Tuning a nanobody against a BolA family regulator

The target is a BolA family transcriptional regulator from Gammaproteobacteria: MNSRIDIIEQILRQELNIHELIIEDEGHLHKGHKPAKEGKMHLRISIVSDDFIDSSPIQRHQIIYSLLAEFLKDELHALSLELKTIEEMGVD

The starting binder is a 122-residue nanobody: QVQLAESGGGLVQAGGSLRLSCAASGRSISDYTMGWFRQAPGKERDFVAGIKRVIGNTYYADSVKGRFTITRDNYKNTLYLQMDSLKPEDTAVYYCKGTGLSLETGLLQDVWGQGTLVTVSS

Predicted structure:
């Protein structure tokens, strides 16, 4: 579990100059205490990076999905994203 | 498993140009963060240029900005380094590097080519 999250962080930091990164495993938040199917993760990822300045919200999601494509096949059940520039974190 | 092979090195006079190629086989270079490094005699291997895997932005060492251009051709599965306005201090063995997820280990791994020698005479 932790090694998969560490790899995900390495992938993200290799591509992006990240100001703030939060990765949270939300598997325990599912109703009914159902176990995660086959050990797959449900992650919330929050990223603040000025590499997003020239990207629309849809393009930002596409970047992250492309970076994590191998994990989306077999390791992730669900992925929730919050993707902002530094300026956007200050004016929410 | 990806394999990388550099070519295009040689002897060139100062002010001249060379284009290096790094042909990849086994896997697509689009799965890797790609870059060029160089090692001059008696020195450590230094970063030259890189291209981000998904965003596609290029970035360069200060010593080569404005003179070198990295490009990637996914159809030919080849990384290029165009080197213009060459200087004697550019003399080095140039290496192609890819960083990507290993299908065998599930870990990020670096893959290096064998290198190609560039000699710039004054």
């Amino acid at each position: 579990m932790n090694s998969r999250i560490d790899i995900i962080e390495q992938i993200l930091r290799q591509e992006l100059n990240i100001h703030e990164l939060i990765i949270e495993d939300e598997g325990h938040l599912h109703k009914g205490h159902k176990p995660a199917k086959e050990g797959k993760m449900h992650l919330r990822i929050s990223i603040v990076s000025d590499d997003f300045i020239d990207s629309s919200p849809i393009q930002r999601h596409q970047i992250i999905y492309s970076l994590l494509a191998e994990f989306l096949k077999d390791e992730l059940h669900a992925l929730s994203l919050e993707l902002k520039t530094i300026e956007e974190m200050g004016v929410d | 498993q990806v394999q990388l092979a550099e070519s295009g090195g040689g002897l060139v006079q100062a002010g001249g140009s060379l284009r290096l190629s790094c042909a990849a086989s086994g896997r697509s270079i689009s799965d890797y963060t790609m870059g060029w490094f160089r090692q001059a005699p008696g020195k450590e291997r230094d970063f030259v240029a890189g291209i981000k895997r998904v965003i596609g932005n290029t970035y360069y060492a200060d010593s080569v900005k404005g003179r070198f251009t990295i490009t990637r051709d996914n159809y030919k599965n080849t990384l290029y380094l165009q080197m213009d306005s060459l200087k004697p201090e550019d003399t080095a063995v140039y290496y192609c590097k890819g960083t990507g997820l290993s299908l065998e280990t599930g870990l990020l791994q670096d893959v290096w080519g064998q290198g190609t020698l560039v000699t710039v005479s004054s």

The site is a mostly helical face of the target, where the hydrophobic I7, I11, I63 and L67 lie among the polar Q10, Q14 and S66 and the acidic E15, D51 and E70. The binder's CDR2 loop starts out around the target's E15, while CDR3 reaches I7, Q10, I11, Q14 and E70. Binder positions are numbered straight along the chain, with no antibody scheme. No affinity was measured here, and every structure and outcome is a prediction. Each round alters the working design, meaning the best one so far.

Round one is T99L/L108Y in CDR3, where the binder's T99 rests on the target's Q14 and L108 lies against Q10 and I11. Introducing the pair lowers predicted affinity, so both are dropped. The variant has no reliable pose. Both new side chains are larger and may crowd the helix, but their effects can't be separated here.

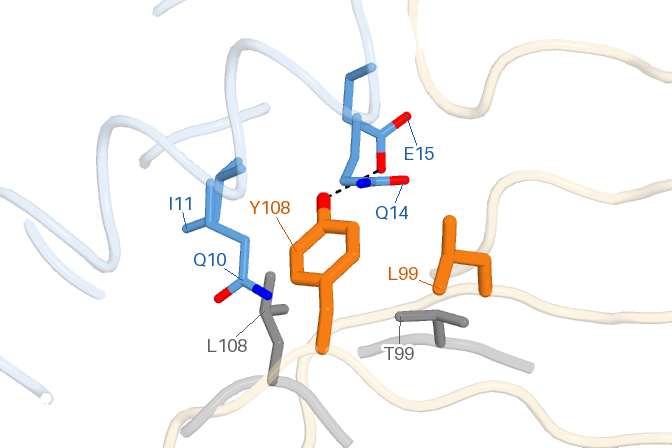
T99L/L108Y beside the target's Q10, I11, Q14 and E15, with old side chains in gray, new ones in orange and target residues in blue. In every panel, a dashed line is a polar contact in that particular model; some don't hold up in repeat predictions, and the text doesn't count them.

Round two is V54Y in CDR2. The valine sits among the target's E15, I63, S66 and L67, and its backbone hydrogen-bonds to E15. If tyrosine is engineered in here, the target is expected to find the binder a looser partner, and V54 stays. No convincing complex emerges, perhaps because a space that fits valine can't hold an aromatic ring.

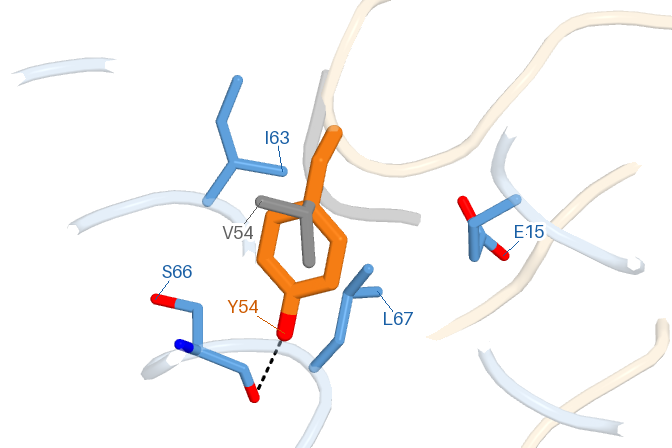
V54Y with the target's E15, I63, S66 and L67.

Round three is L107Q, at a CDR3 leucine that leans on the target's I7. The variant is predicted to bind far more avidly, and it becomes the working design. Glutamine still lies against I7, so the contacts don't explain the gain. One possibility is that this spot is partly exposed and suits a side chain with a carbon stem and a polar tip.

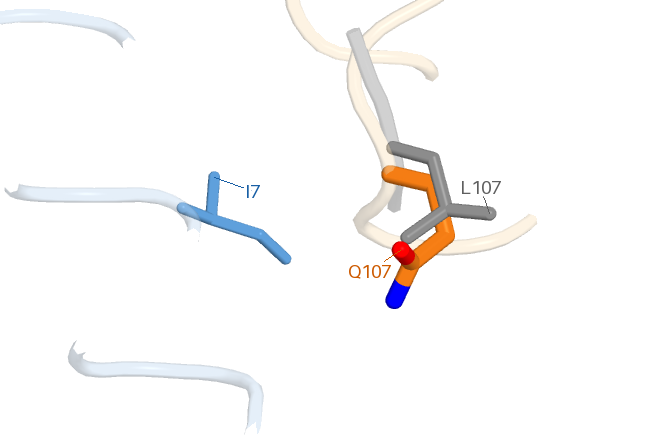
L107Q next to the target's I7.

Round four, Q107R, replaces that same glutamine on I7. Introducing arginine sharply lowers predicted affinity, and Q107 remains. The arginine hydrogen-bonds to the target's N2 but leaves I7, and the binder's L101 loses a contact with the target's F71. The longer, charged side chain seems to gain its bond at the cost of the loop's packing.

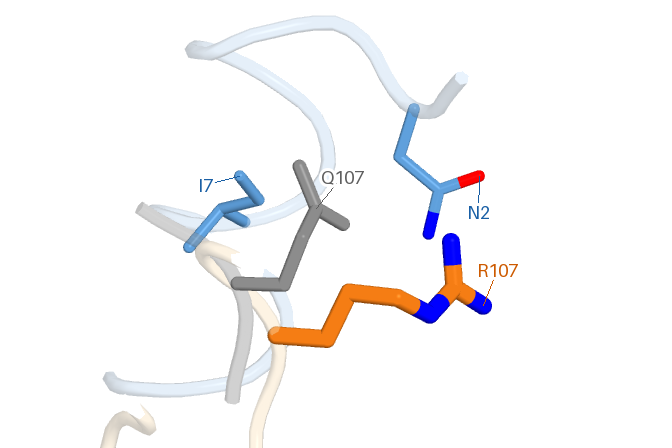
Q107R with the target's N2 and I7.

Round five is K52R/L101I. In CDR2, K52 lies against the target's E15 and hydrogen-bonds to its backbone, while in CDR3, L101 covers E70 and F71. With both changes built in, the target is expected to find a far looser partner, and neither is kept. The model can't place the variant with confidence. Each swap preserves chemistry but alters shape, and either could be responsible.

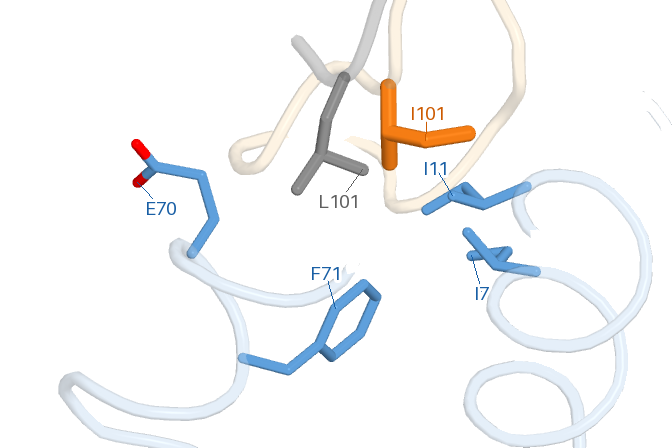
L101I laid onto the earlier design's pose, with the target's I7, I11, E70 and F71.

Round six takes L108Y alone, at the leucine lying on the target's Q10 and I11. This variant is predicted to bind much less avidly than the working design, which keeps its leucine. Again there is no trustworthy pose. Tyrosine is enough to do harm without T99L, probably because its ring is too bulky for this spot on the helix.

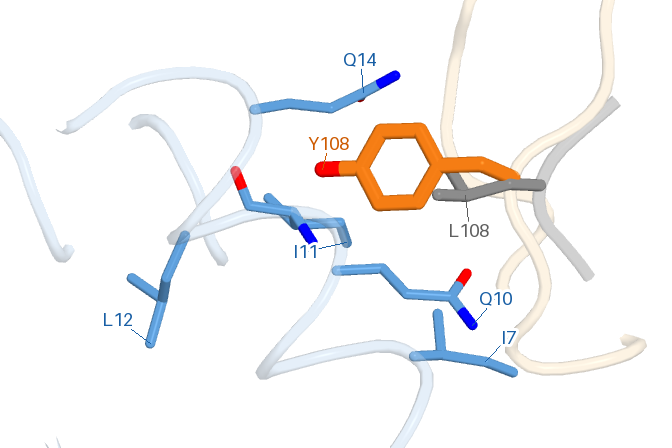
L108Y laid onto the earlier design's pose, with the target's I7, Q10, I11, L12 and Q14.

Round seven, Q107G, removes the side chain resting on the target's I7. Introducing glycine lowers computed affinity, so glutamine stays. G107 only grazes I7, although the binder's L101 picks up the target's I11. The lost packing, and perhaps a floppier loop, would account for the drop.

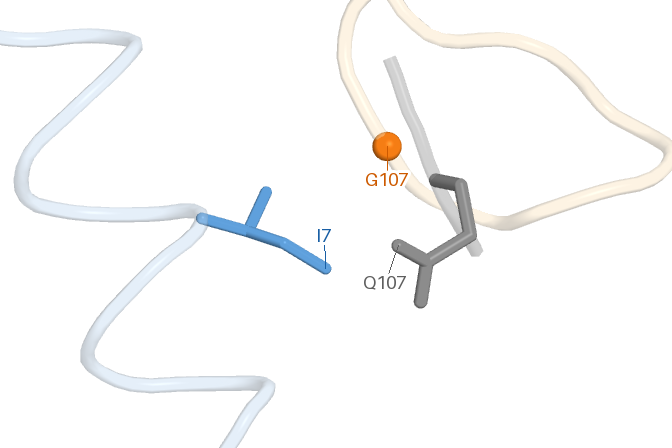
Q107G beside the target's I7.

Round eight is R53N in CDR2. The arginine lies along the target's L67 and hydrogen-bonds to that residue's backbone, while its own backbone bonds to E15. If asparagine goes in, the target is predicted to find a much looser partner, and the change is discarded. No dependable pose is found. Asparagine may be too short, or may favor a different shape for the loop.

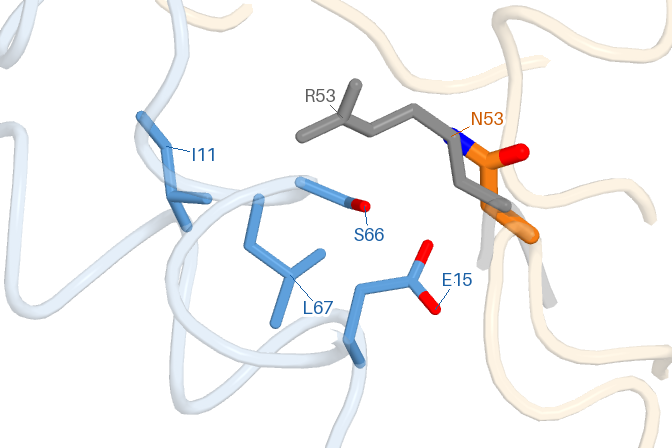
R53N with the target's I11, E15, S66 and L67.

Round nine is T99N, at a threonine that by now only brushes the target's Q14. The variant is predicted to bind more avidly, and it takes over as the working design. N99 hydrogen-bonds to Q14. Amides can both donate and accept hydrogen bonds, so pairing one with another plausibly turns a marginal contact into a useful one.

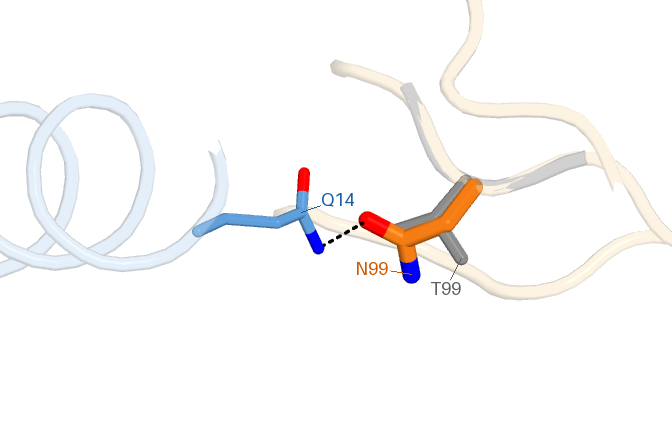
T99N facing the target's Q14.

Round ten is R53Q/G106L. R53 has its links to the target's E15 and L67, and G106 in CDR3 scarcely reaches I7. Introducing both raises predicted affinity, and both are carried forward. Q53 keeps the backbone bond to E15 but gives up L67, while L106 settles against the target's E75. That added packing may help, but neither change is tested alone, so the credit belongs to the pair.

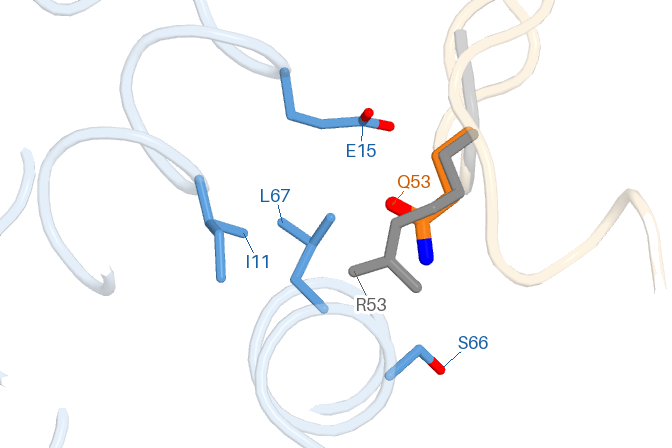
R53Q with the target's I11, E15, S66 and L67.

Round eleven is I55L/L101Y. The binder's I55 packs against the target's E15 and I63, with a backbone bond to E15, and L101 sits on E70 and F71. With these changes engineered in, the target is expected to find a looser partner, and the working design stands. L55 adds D51 and Y101 adds I7, but the binder's L106 leaves E75, and its Q107 loses both I7 and a hydrogen bond it had formed to the backbone of the target's N2. The binder's D31 also comes close to the like-charged E70. The ring may be displacing its CDR3 neighbors, though L55 could contribute.

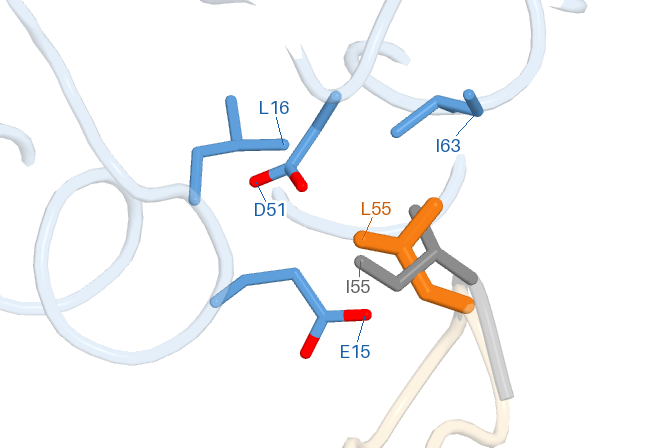
I55L with the target's E15, L16, D51 and I63.

Round twelve, I55H/L101R, changes the same isoleucine on E15 and I63 and the same leucine on E70 and F71. The variant is expected to bind far less avidly and is set aside. The whole pose shifts. H55 moves to the target's D51, R101 lies on I11 and forms a salt bridge with E15, and the binder's R27 pairs with E70. Meanwhile, the backbone bonds from positions 53 and 55 to E15 disappear, as does a bond from the binder's T33 to Q14. New charge pairs apparently can't make up for the original arrangement.

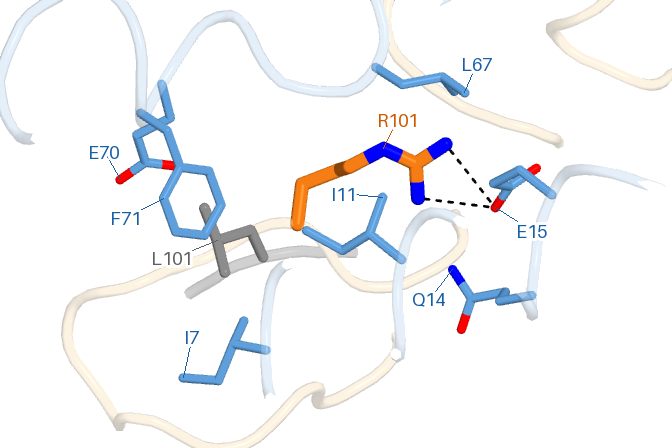
L101R with the target's I7, I11, Q14, E15, L67, E70 and F71.

Round thirteen is L108I, at the leucine on the target's Q10 and I11. Introducing its isomer lowers modelled affinity, so L108 stays. Isoleucine keeps both contacts and adds I7, but the binder's T33 in CDR1 loses its hydrogen bond to Q14. Branching closer to the backbone may nudge the binder out of position.

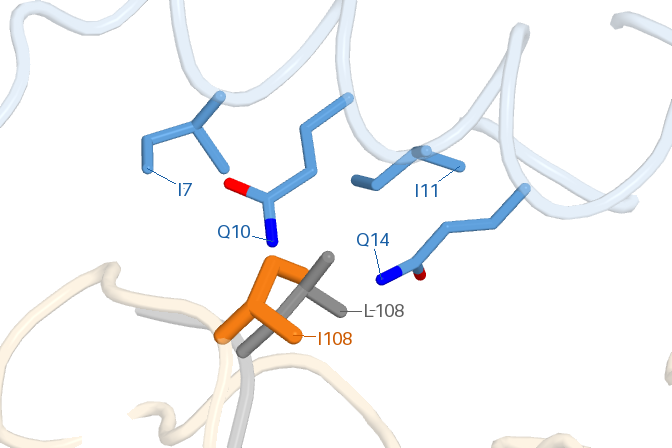
L108I with the target's I7, Q10, I11 and Q14.

Round fourteen is S102N, at a CDR3 serine with no consistent contact with the target. If asparagine is engineered in, the target is predicted to find an essentially unchanged partner, and the working design keeps serine. N102 makes no lasting contact either, which probably explains why the swap matters so little.

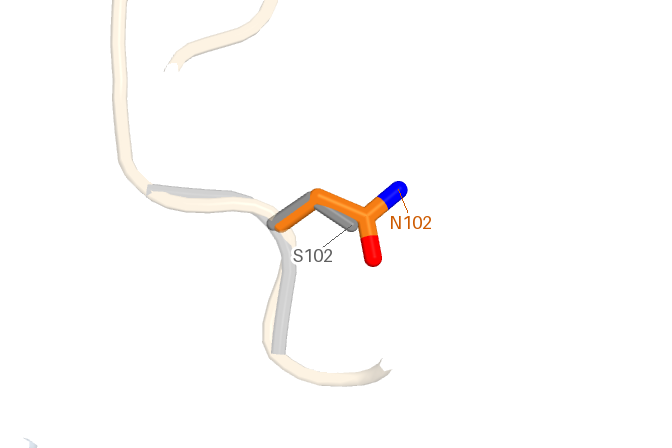
S102N, with no target residue close enough to be drawn.

Round fifteen is N57D, at a CDR2 asparagine just within reach of the target's D51. The variant is expected to bind about as well as the working design and is not adopted. D57 puts a negative charge near another, but at the rim of the interface water may screen the repulsion.

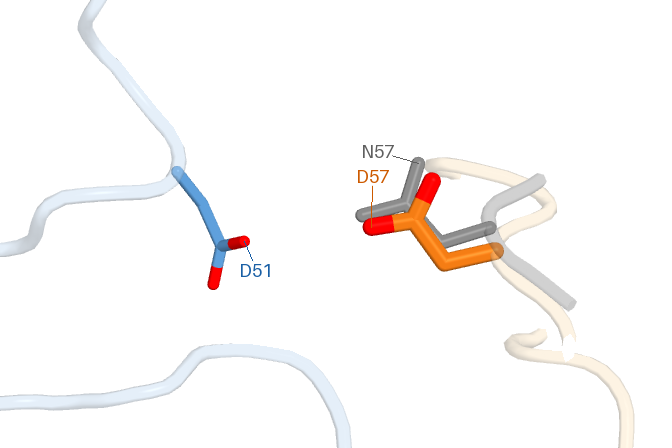
N57D near the target's D51.

Round sixteen is V54E/L101N. V54 nestles against the target's I63, S66 and L67 with its backbone bonded to E15, and L101 rests on E70 and F71. Introducing the pair greatly lowers predicted affinity, and both are rejected. The variant has no credible pose. Two hydrophobic contacts turn polar at once, one becoming an acid near the target's E15, and either could be costly.

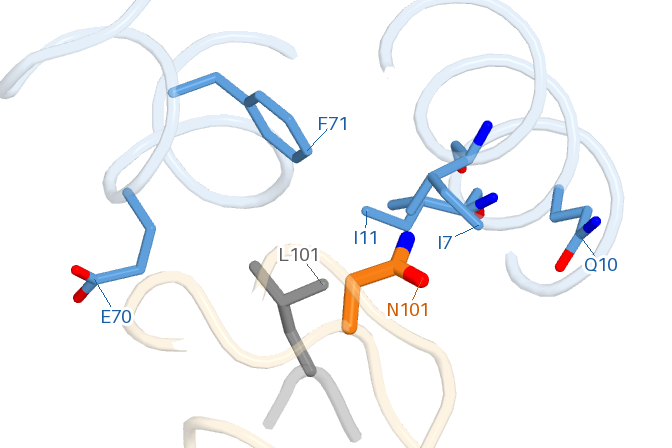
L101N laid onto the earlier design's pose, with the target's I7, Q10, I11, E70 and F71.

Round seventeen, V54L, adds one carbon to the valine among the target's I63, S66 and L67. With leucine here, the target is predicted to find a far looser partner, so valine remains. L54 keeps S66, L67 and the backbone bond to E15, and the binder's T33 now packs against Q14, but positions 54 and 55 both lose I63. As with tyrosine, the extra bulk seems not to fit.

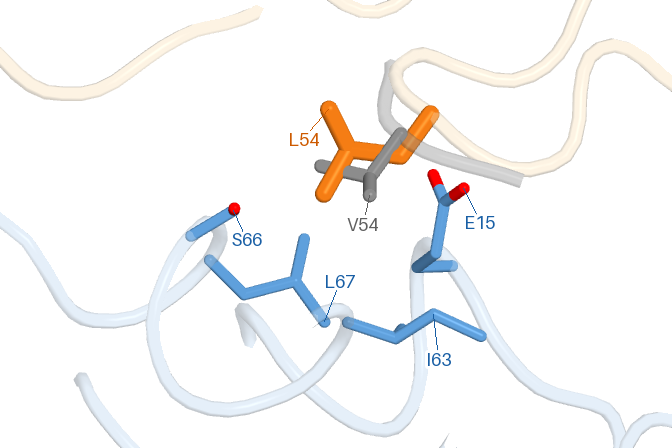
V54L with the target's E15, I63, S66 and L67.

Round eighteen is Q53N, at a glutamine whose contact is a backbone bond to the target's E15. The variant is predicted to bind much less avidly, and Q53 stays. The bond survives, and the binder's V54 and N99 even gain packing on E15 and Q14 respectively, so the contacts don't explain the loss. Asparagine has now fared poorly against both arginine and glutamine, which may reflect an effect on loop shape.

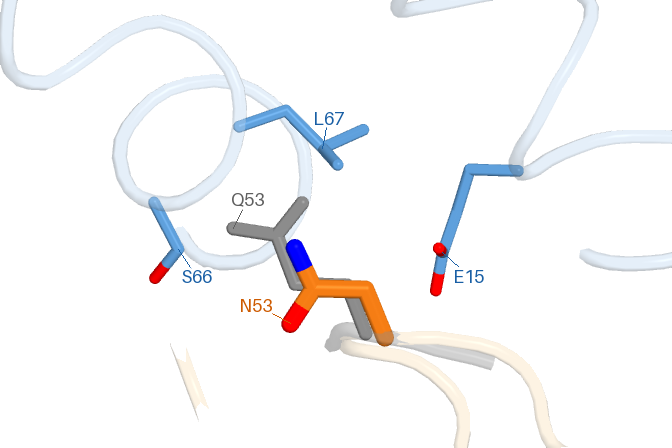
Q53N with the target's E15, S66 and L67.

Round nineteen is L101F, at the leucine on the target's E70 and F71. Introducing phenylalanine lowers predicted affinity steeply, and L101 is retained. The ring keeps both contacts and adds I7 and I11, but the binder's L106 comes off E75 and Q107 loses its bond to the backbone of N2. Both losses also accompanied tyrosine, suggesting that a ring here unsettles the rest of CDR3.

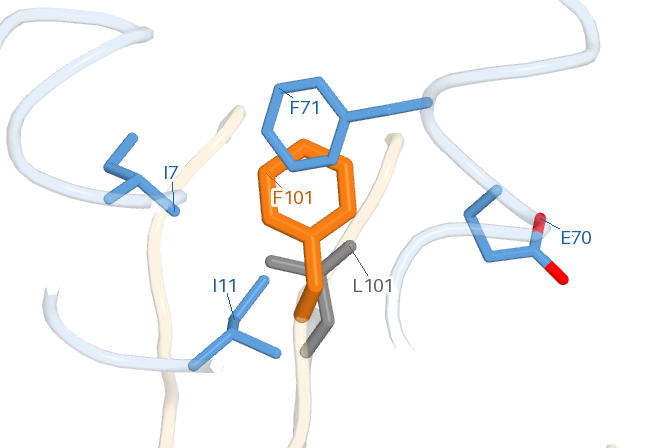
L101F with the target's I7, I11, E70 and F71.

The best design overall comes from round ten and carries R53Q/T99N/G106L/L107Q: QVQLAESGGGLVQAGGSLRLSCAASGRSISDYTMGWFRQAPGKERDFVAGIKQVIGNTYYADSVKGRFTITRDNYKNTLYLQMDSLKPEDTAVYYCKGNGLSLETLQLQDVWGQGTLVTVSS

It is predicted to bind far better than the starting nanobody, although its modelled interface is only moderately confident.

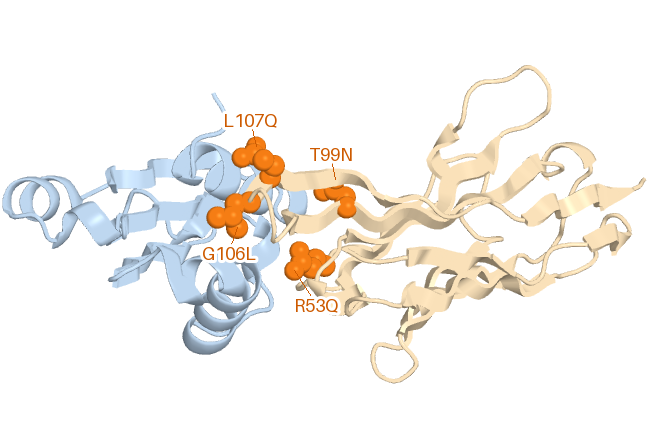
The whole final complex, with the target in pale blue, the binder in pale orange and side chains that differ from the start as orange spheres.

The predictions favor a binder that holds the target's E15 through the backbone of CDR2 positions 53 to 55, with a compact valine at 54 against I63, S66 and L67. Glutamine or arginine at 53 does better than asparagine. K52 and I55 also pack against the target, though they were only changed in pairs. The target's Q14 is well served by small polar partners, the binder's T33 and N99. Elsewhere in CDR3, the models prefer leucine at 101 on E70 and F71, leucine at 108 on Q10 and I11, and glutamine at 107 by I7 and N2. L103 adds packing on E70, and L106, which arrived together with Q53, reaches E75.

The same predictions argue against aromatic rings at binder positions 54, 101 and 108, against even modest reshaping at 54 or 108, and against arginine or glycine at 107. Positions 57 and 102 look indifferent to the swaps tried. On this target, an added contact or salt bridge is not expected to help if it pulls neighboring residues out of place.